# Designing a minibinder against RimP

The target is ribosome maturation factor RimP from Actinomycetota.

Target sequence: MSLSEKITELVQPAVESAGFFLEDVHVLSPGSHRIITCIVDGQTPLNLDQVTSVSRNISELLDTADFMGETAFTLEVTSPGVDRPLTLPRHWQKNVKRLVKVVNLDGSVVSGRILAVEESHVILIEDIKGKSKEHTVAFADVKRATVEIEFNRKGDL

Starting binder: QPPPPRVPTIRVILHRFEEFEDEDVLVFITFIFEFDRDGNLLSIEIEIRILYPDGSVRYRRFRR

This is the structural model for those sequences.
Amino acid sequence: MSLSEKITELVQPAVESAGFFLEDVHVLSPGSHRIITCIVDGQTPLNLDQVTSVSRNISELLDTADFMGETAFTLEVTSPGVDRPLTLPRHWQKNVKRLVKVVNLDGSVVSGRILAVEESHVILIEDIKGKSKEHTVAFADVKRATVEIEFNRKGDL
Amino acid sequence: QPPPPRVPTIRVILHRFEEFEDEDVLVFITFIFEFDRDGNLLSIEIEIRILYPDGSVRYRRFRR
């Protein structure tokens, strides 16, 4: 197992117990100094007290883990940036009513607003010249999906 | 005396995204907090990026 995978296994229960999702773990070693980045998200915006508490728990777990070795390292705990791809149904659910661009595995591209998220697919609404077109996009067909940034977004939430 | 912890400081990075309809702008705010292992705040950095409809961007950074 890689170092990032070992860290993931170790810290994921603490993150989940705090009510968050562990989205990713990165390990970088610039100039022999290790930087561990844990990307953490929640269903609602993270508050500082909650993130600080889980970050201290992660720090304590890593501080005592034999597989981390002897040297000091920097721990970063961060929320995801707006450009992080949607890869799980809960990512899509969090973004209902937002515009998304979907690149499929076959190379086709679909853009539309997330209307509904189902177990195996999403329903997108594309507005073309005032006419709506519904798209059903199976998760299994998606290569990459990202939220599109909009100005003057109306009636959302 | 026990040895110092291997993680003496913790950096917390929070990204916020705000939409301002009246101003027709998008605002990206990044808070960077640094704490010691006891939970004492050591520093705050705030980065603000304002995106306008014409594609221009304004950037501000504040440190304490």
């Amino acid at each position: 197992m890689s170092l990032s995978e070992k860290i993931t296994e170790l810290v994921q229960p603490a993150v989940e117990s705090a009510g968050f999702f562990l989205e990713d773990v990165h390990v970088l070693s610039p100039g022999s100094h290790r930087i561990i980045t844990c990307i953490v998200d929640g269903q609602t915006p993270l508050n500082l007290d909650q993130v600080t508490s889980v970050s201290r728990n992660i720090s304590e777990l890593l501080d005592t883990a034999d597989f981390m070795g002897e040297t000091a390292f920097t721990l970063e705990v961060t929320s995801p940036g707006v450009d992080r791809p949607l890869t799980l149904p809960r990512h899509w659910q969090k973004n209902v009513k937002r515009l998304v661009k979907v690149v499929n595995l076959d190379g086709s591209v679909v853009s539309g607003r997330i209307l509904a998220v189902e177990e195996s697919h999403v329903i997108l609404i594309e507005d073309i010249k005032g006419k709506s077109k519904e798209h059903t996009v199976a998760f299994a067909d998606v290569k990459r999906a990202t939220v599109e940034i909009e100005f003057n977004r109306k009636g959302d939430l | 005396q026990p040895p110092p912890p291997r993680v003496p400081t913790i950096r917390v990075i929070l990204h916020r995204f705000e939409e301002f309809e009246d101003e027709d702008v998008l605002v990206f705010i990044t808070f960077i907090f640094e704490f010691d292992r006891d939970g004492n705040l050591l520093s705050i950095e705030i980065e603000i990026r304002i995106l306008y409809p014409d594609g221009s961007v304004r950037y501000r950074r504040f440190r304490r």

Every structure and binding effect here is a computational prediction, with no experimental measurement behind it.

## The binder's first strand and leading loop

Trial 1. Binder T9 grazes target L75, while F17 and E21 brush the target's R98 and its tail, respectively. What do T9L, F17H and E21P do?

Prediction: Computed binding holds level, so the starting design stays. L9 rests on target T74 and pairs backbones with L75, and P21 meets target R153, without net benefit.

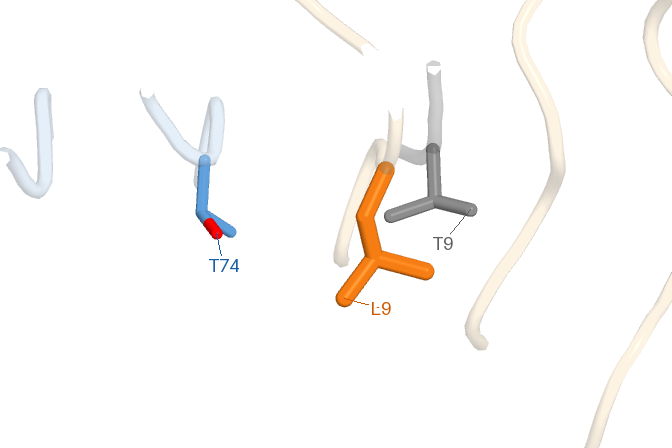
T9L beside target T74, with the old side chain gray, the new one orange and target residues blue. Each close-up shows one of several predicted models, with close polar atoms joined by dashes; some don't hold up in repeat predictions, and the text doesn't count them.

Trial 2. Binder R11 forms a salt bridge with target E76, R16 hydrogen-bonds to target L46's backbone, and Y52 skims target F151. How do R11Y, R16S and Y52R fare?

Prediction: The effect is about neutral, and nothing is kept. The bridge and R16's bond disappear, but Y11 lies against target T74 and E76, which may compensate.

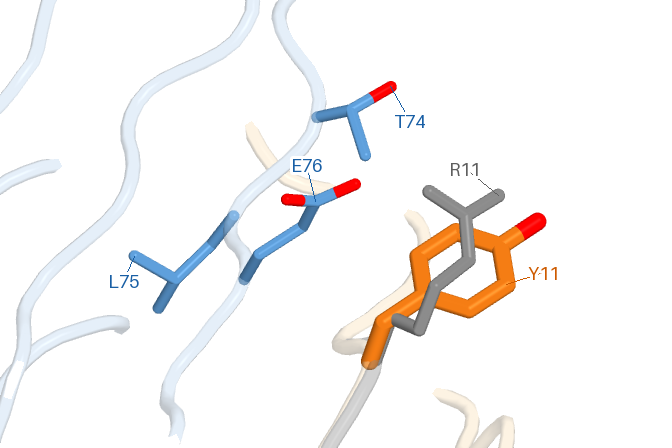
R11Y with target T74, L75 and E76.

Trial 3. Binder P5 grazes target D63, and R6 hydrogen-bonds to the target backbone at L62, D63, A65 and G69. What follows from P5K and R6K?

Prediction: Computed binding goes up, and both changes are carried forward. K6 keeps the bonds to target A65 and G69 and settles against D63 and F73, while binder R37 gains a hydrogen bond to target S59. Lysine may fit this acidic loop region better, though neither change is tested alone.

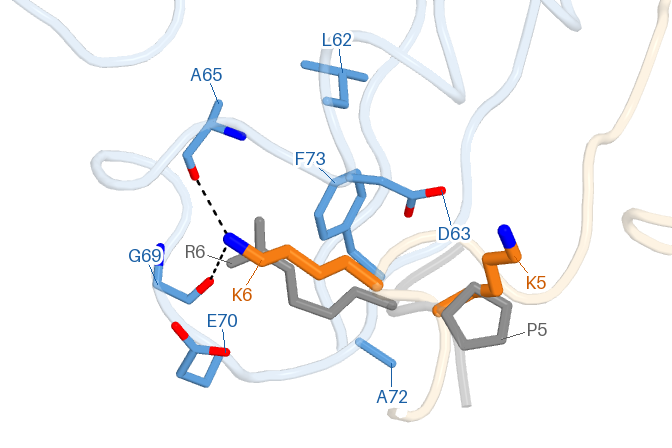
R6K and P5K near target D63, A65, G69 and F73.

Trial 4. Binder P8 rests on target A72 and V12 on target V51, while T9 and D24 make only glancing contact. What about P8E, T9L, V12I and D24N?

Prediction: This variant outperforms in silico and becomes the best design so far. E8 and L9 pair backbones with target F73 and L75, I12 reaches target L48, V51, T52 and S55, and N24 hydrogen-bonds to target N152. Longer strand pairing, fuller packing against the helix and the new polar contact may all contribute.

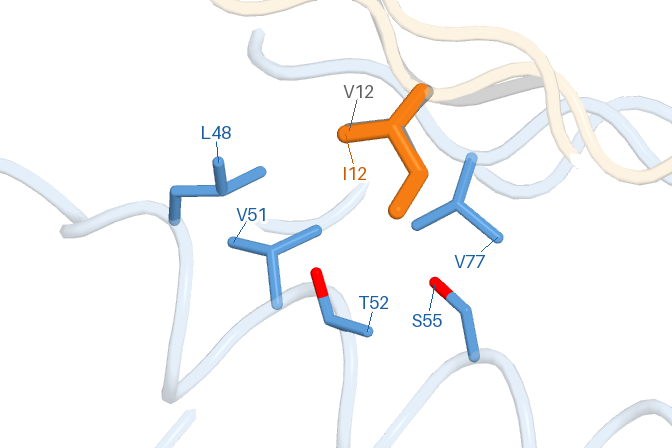
V12I among target L48, V51, T52, S55 and V77.

Trial 5. Binder E8 touches target A72, R16 bonds to target L46, and E21 leans on target K154. Do E8A, R16Y and E21P matter?

Prediction: Computed binding hardly moves, and the changes are dropped. A8 still pairs with target F73 and Y16 still bonds to L46, so the lost packing at binder positions 8 and 21 seems dispensable.

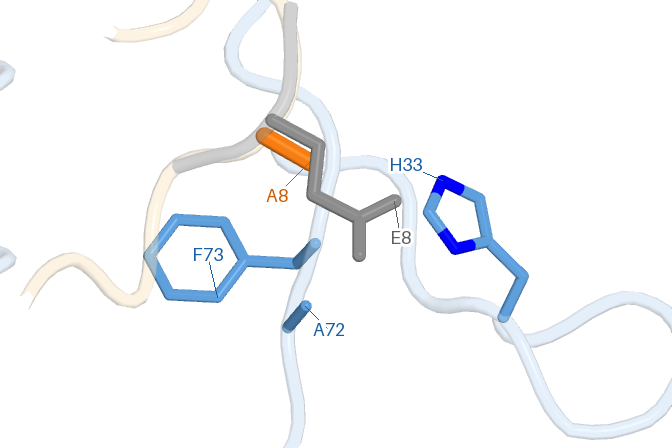
E8A near target H33, A72 and F73.

## The first strand and its neighbours

Trial 6. Binder F17 and F35 only brush target R98 and T52, respectively. What happens with F17Y and F35L?

Prediction: The predicted effect is negative, so neither is kept. Both new side chains remain marginal, but binder E19 loses its salt bridges to target R98 and R153, suggesting an indirect cost.

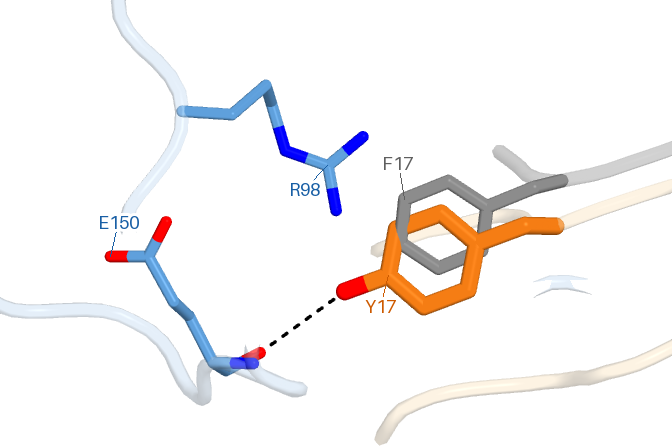
F17Y with target R98 and E150.

Trial 7. Binder R11 bridges to target E76, I12 lies against the target's L48 helix, R16 bonds to target L46, and L26 contacts target I149 and F151. What comes of R11Q, I12H, R16Y and L26I?

Prediction: Computed binding goes down sharply, and the set is discarded. No reliable bound structure emerges, so contacts cannot explain the drop. One suspect is H12, a polar ring where isoleucine meets a largely hydrophobic surface.

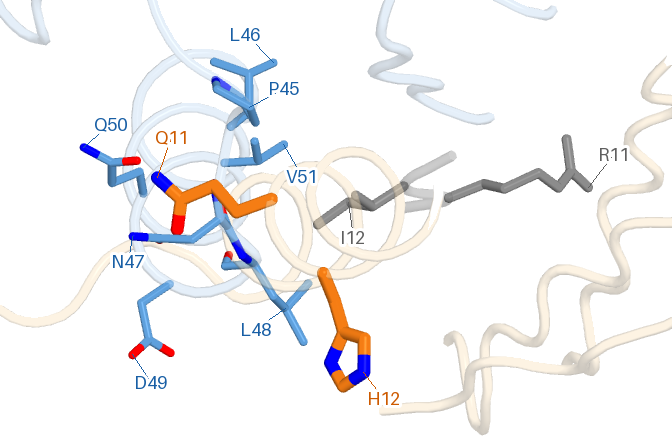
I12H and R11Q laid onto the earlier design's pose, near target L46, L48 and V51.

Trial 8. Binder L9 sits on target T74, I12 on the target helix, and H15 on target P80 and G81. How do L9V, I12V and H15N compare?

Prediction: The variant underperforms in silico and is set aside. V9 keeps its contacts, but V12 retreats to target V51, and N15 trades packing for hydrogen bonds to target S79. Reduced packing is the likely cost.

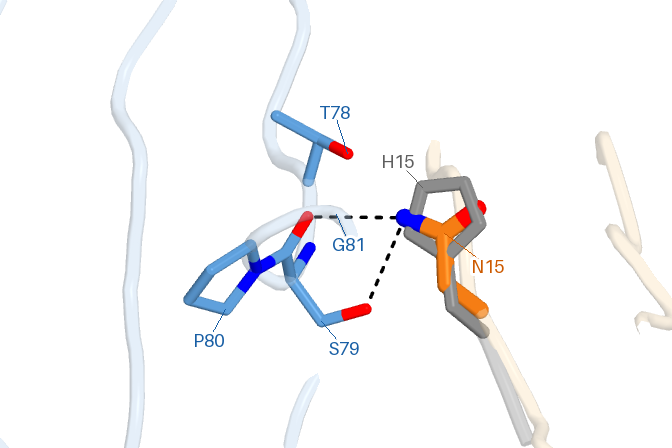
H15N beside target T78, S79, P80 and G81.

Trial 9. Binder R16 bonds to target L46, F33 touches target L48, Y52 skims target F151, and R64 has no lasting partner. What of R16Y, F33Y, Y52F and R64Q?

Prediction: The effect is roughly nil, and the best design so far stands. The contacts persist, presumably because the aromatic swaps are conservative and position 64 contributes little.

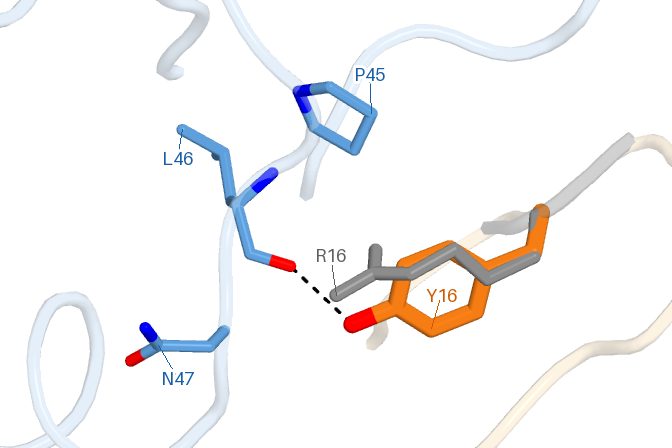
R16Y near target P45, L46 and N47.

Trial 10. Binder E8 rests on target A72, and P53 on target F151. Do E8R and P53R shift anything?

Prediction: Computed binding stays about the same, and neither is adopted. Both arginines keep those contacts, and position 8's backbone bond to target F73 seems indifferent to charge.

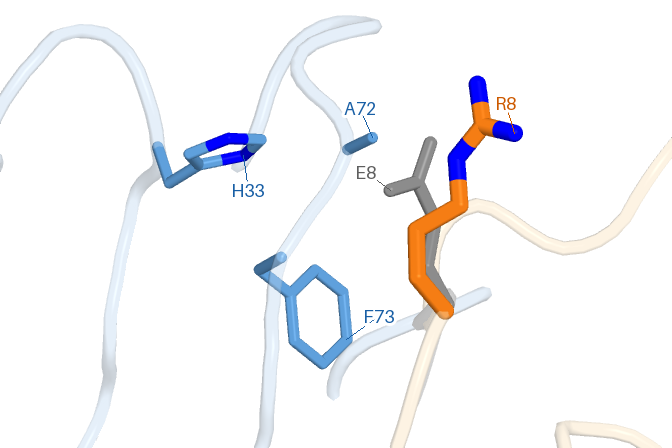
E8R near target H33, A72 and F73.

Trial 11. Binder E8 touches target A72, I13 covers target E76 and T78, F17 brushes target R98, and E21 meets target K154. Where do E8Q, I13L, F17L and E21D lead?

Prediction: The variant ties in silico and is not kept. Q8 and L13 preserve the strand pairing, which may matter more than D21's lost contact or binder E19's lost bridge to target R98.

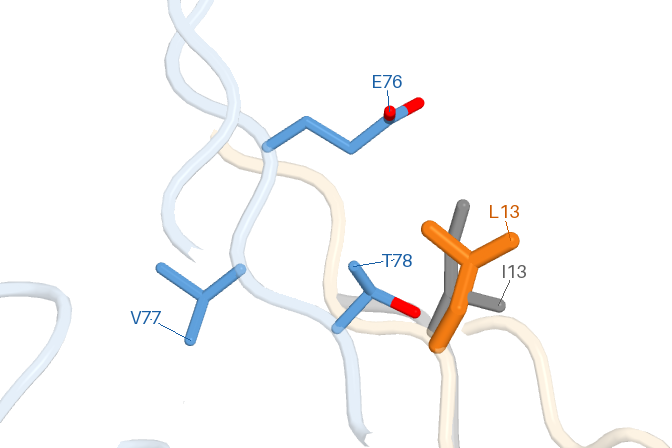
I13L against target E76, V77 and T78.

## The face toward the target's tail

Trial 12. Binder R16 bonds to target L46, while L51 grazes target F151 and P53 rests on it. What do R16L, L51A and P53Y bring?

Prediction: The predicted effect is strongly negative, and all are dropped. Y53 adds target R153, but L16 makes no bond, binder I12 leaves target L48, and binder E19 loses both bridges. Since trial 2 tolerates losing R16's bond, a wider shift in fit seems likelier.

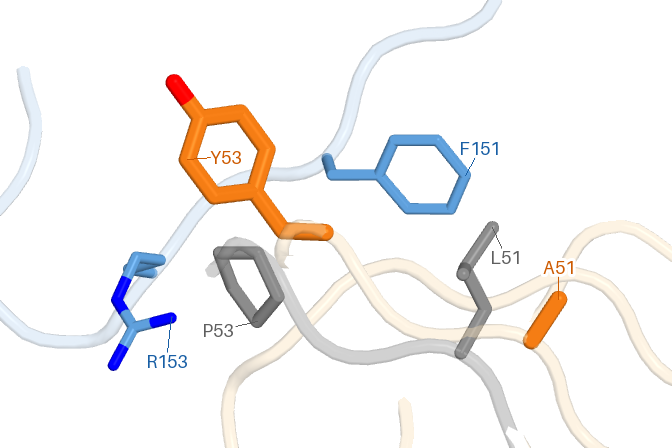
P53Y and L51A near target F151 and R153, with the old binder laid onto the new pose.

Trial 13. Binder I10 skims target L75, F17 brushes target R98, and L26 contacts target I149 and F151. How about I10V, F17W and L26F?

Prediction: Computed binding is essentially unchanged, so nothing carries forward. W17 reaches target V82 and R98, and F26 keeps leucine's partners. Extra bulk apparently buys little here.

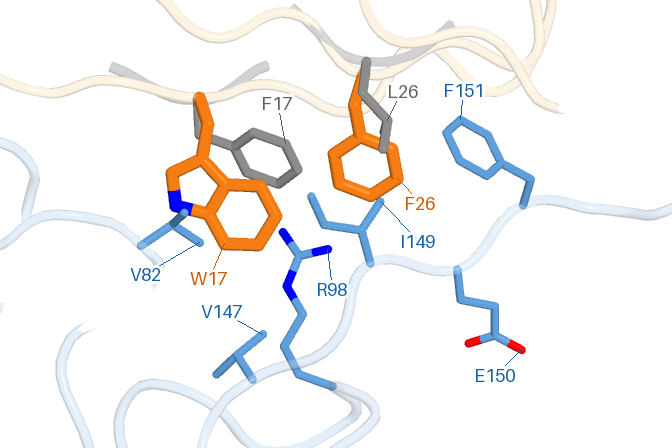
L26F and F17W near target V82, R98, I149 and F151.

## The paired strands and their flanks

Trial 14. Binder K5 touches target D63, E8 touches target A72, R11 bridges to target E76, and F17 brushes target R98. What results from K5A, E8M, R11V and F17L?

Prediction: Computed binding goes down, and the changes are discarded. L17 reaches target V82, but A5 withdraws from D63, V11 cannot form the bridge, and binder I13 slips off E76. Valine may be too small to compensate as tyrosine seems to in trial 2.

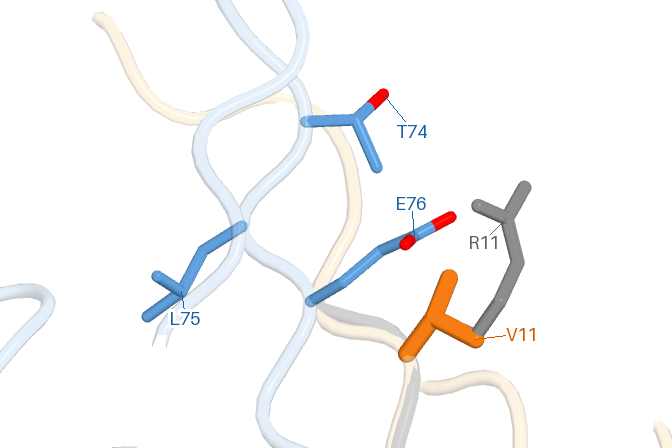
R11V with target T74, L75 and E76.

Trial 15. Binder R11 bridges to target E76, E21 meets target K154, and N24 hydrogen-bonds to target N152. What follows R11Y, E21N and N24A?

Prediction: This variant underperforms by a wide margin in silico and is dropped. Y11 sits as in trial 2, N21 loses contact, A24 loses the hydrogen bonds, and binder I12 leaves target L48. N24A is the leading suspect, since R11Y and other changes at 21 are tolerated earlier.

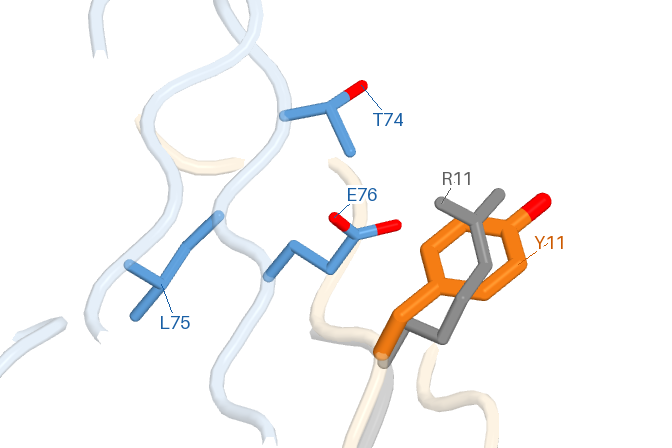
R11Y beside target T74, L75 and E76.

Trial 16. Binder R11 bridges to target E76, and I13 covers target E76 and T78. How do R11H and I13M perform?

Prediction: The effect on computed binding is negative, so neither stays. Backbone pairing survives, but the bridge goes and binder I12 again leaves target L48, hinting at a looser fit against the helix.

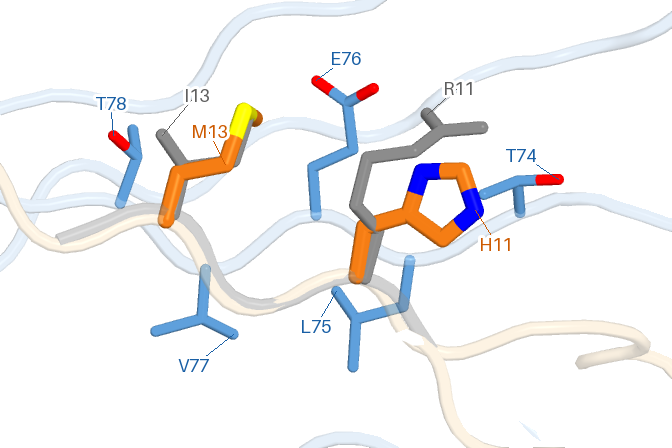
I13M and R11H along target T74 to T78.

Trial 17. Binder F17 brushes target R98, L26 contacts target I149 and F151, and F33 touches target L48. What do F17H, L26N and F33Y do?

Prediction: Computed binding goes up, and all three are kept. H17 rests on target V82, Y33 stays on L48, and N26 keeps I149 while hydrogen-bonding to target E150's backbone. That bond is a plausible cause, since the other two changes appear in neutral trials, but L26N is never isolated.

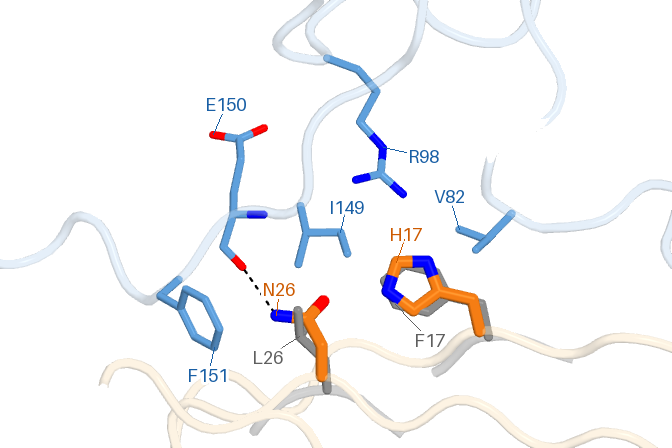
L26N and F17H near target V82, R98, I149, E150 and F151.

## What RimP wants from a binder

The best design overall combines the changes from trials 3, 4 and 17. It far outperforms the start in silico, with a confidently predicted interface.

Final binder: QPPPKKVELIRIILHRHEEFEDENVNVFITFIYEFDRDGNLLSIEIEIRILYPDGSVRYRRFRR

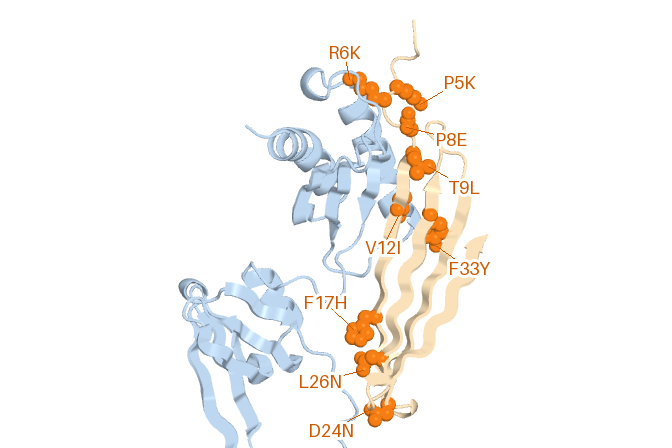
The final complex, with the target pale blue, the binder pale orange and side chains that differ from the start as orange spheres.

The predictions favor a binder strand, roughly positions 6 to 15, that pairs backbones with target F73 to S79. They favor lysines at binder 5 and 6 near target D63, and hydrophobic I12 and L14 plus an aromatic residue at 33 against the helix bearing target L48. Arginine at 11 suits target E76, isoleucine or leucine at 13 covers target T78, and histidine at 15 lies on target P80 and G81. At the target's tail, they favor asparagines at binder 24 and 26, which hydrogen-bond to the backbone of N152 and E150, with binder F28, L51 and P53 supplying hydrophobic contact.

Binder positions 8 and 21 appear permissive. Although the changes come in groups, the predictions argue against a smaller or polar residue at 12, alanine at 24 or 51, and combinations that pull binder I12 off target L48 or break both of binder E19's salt bridges.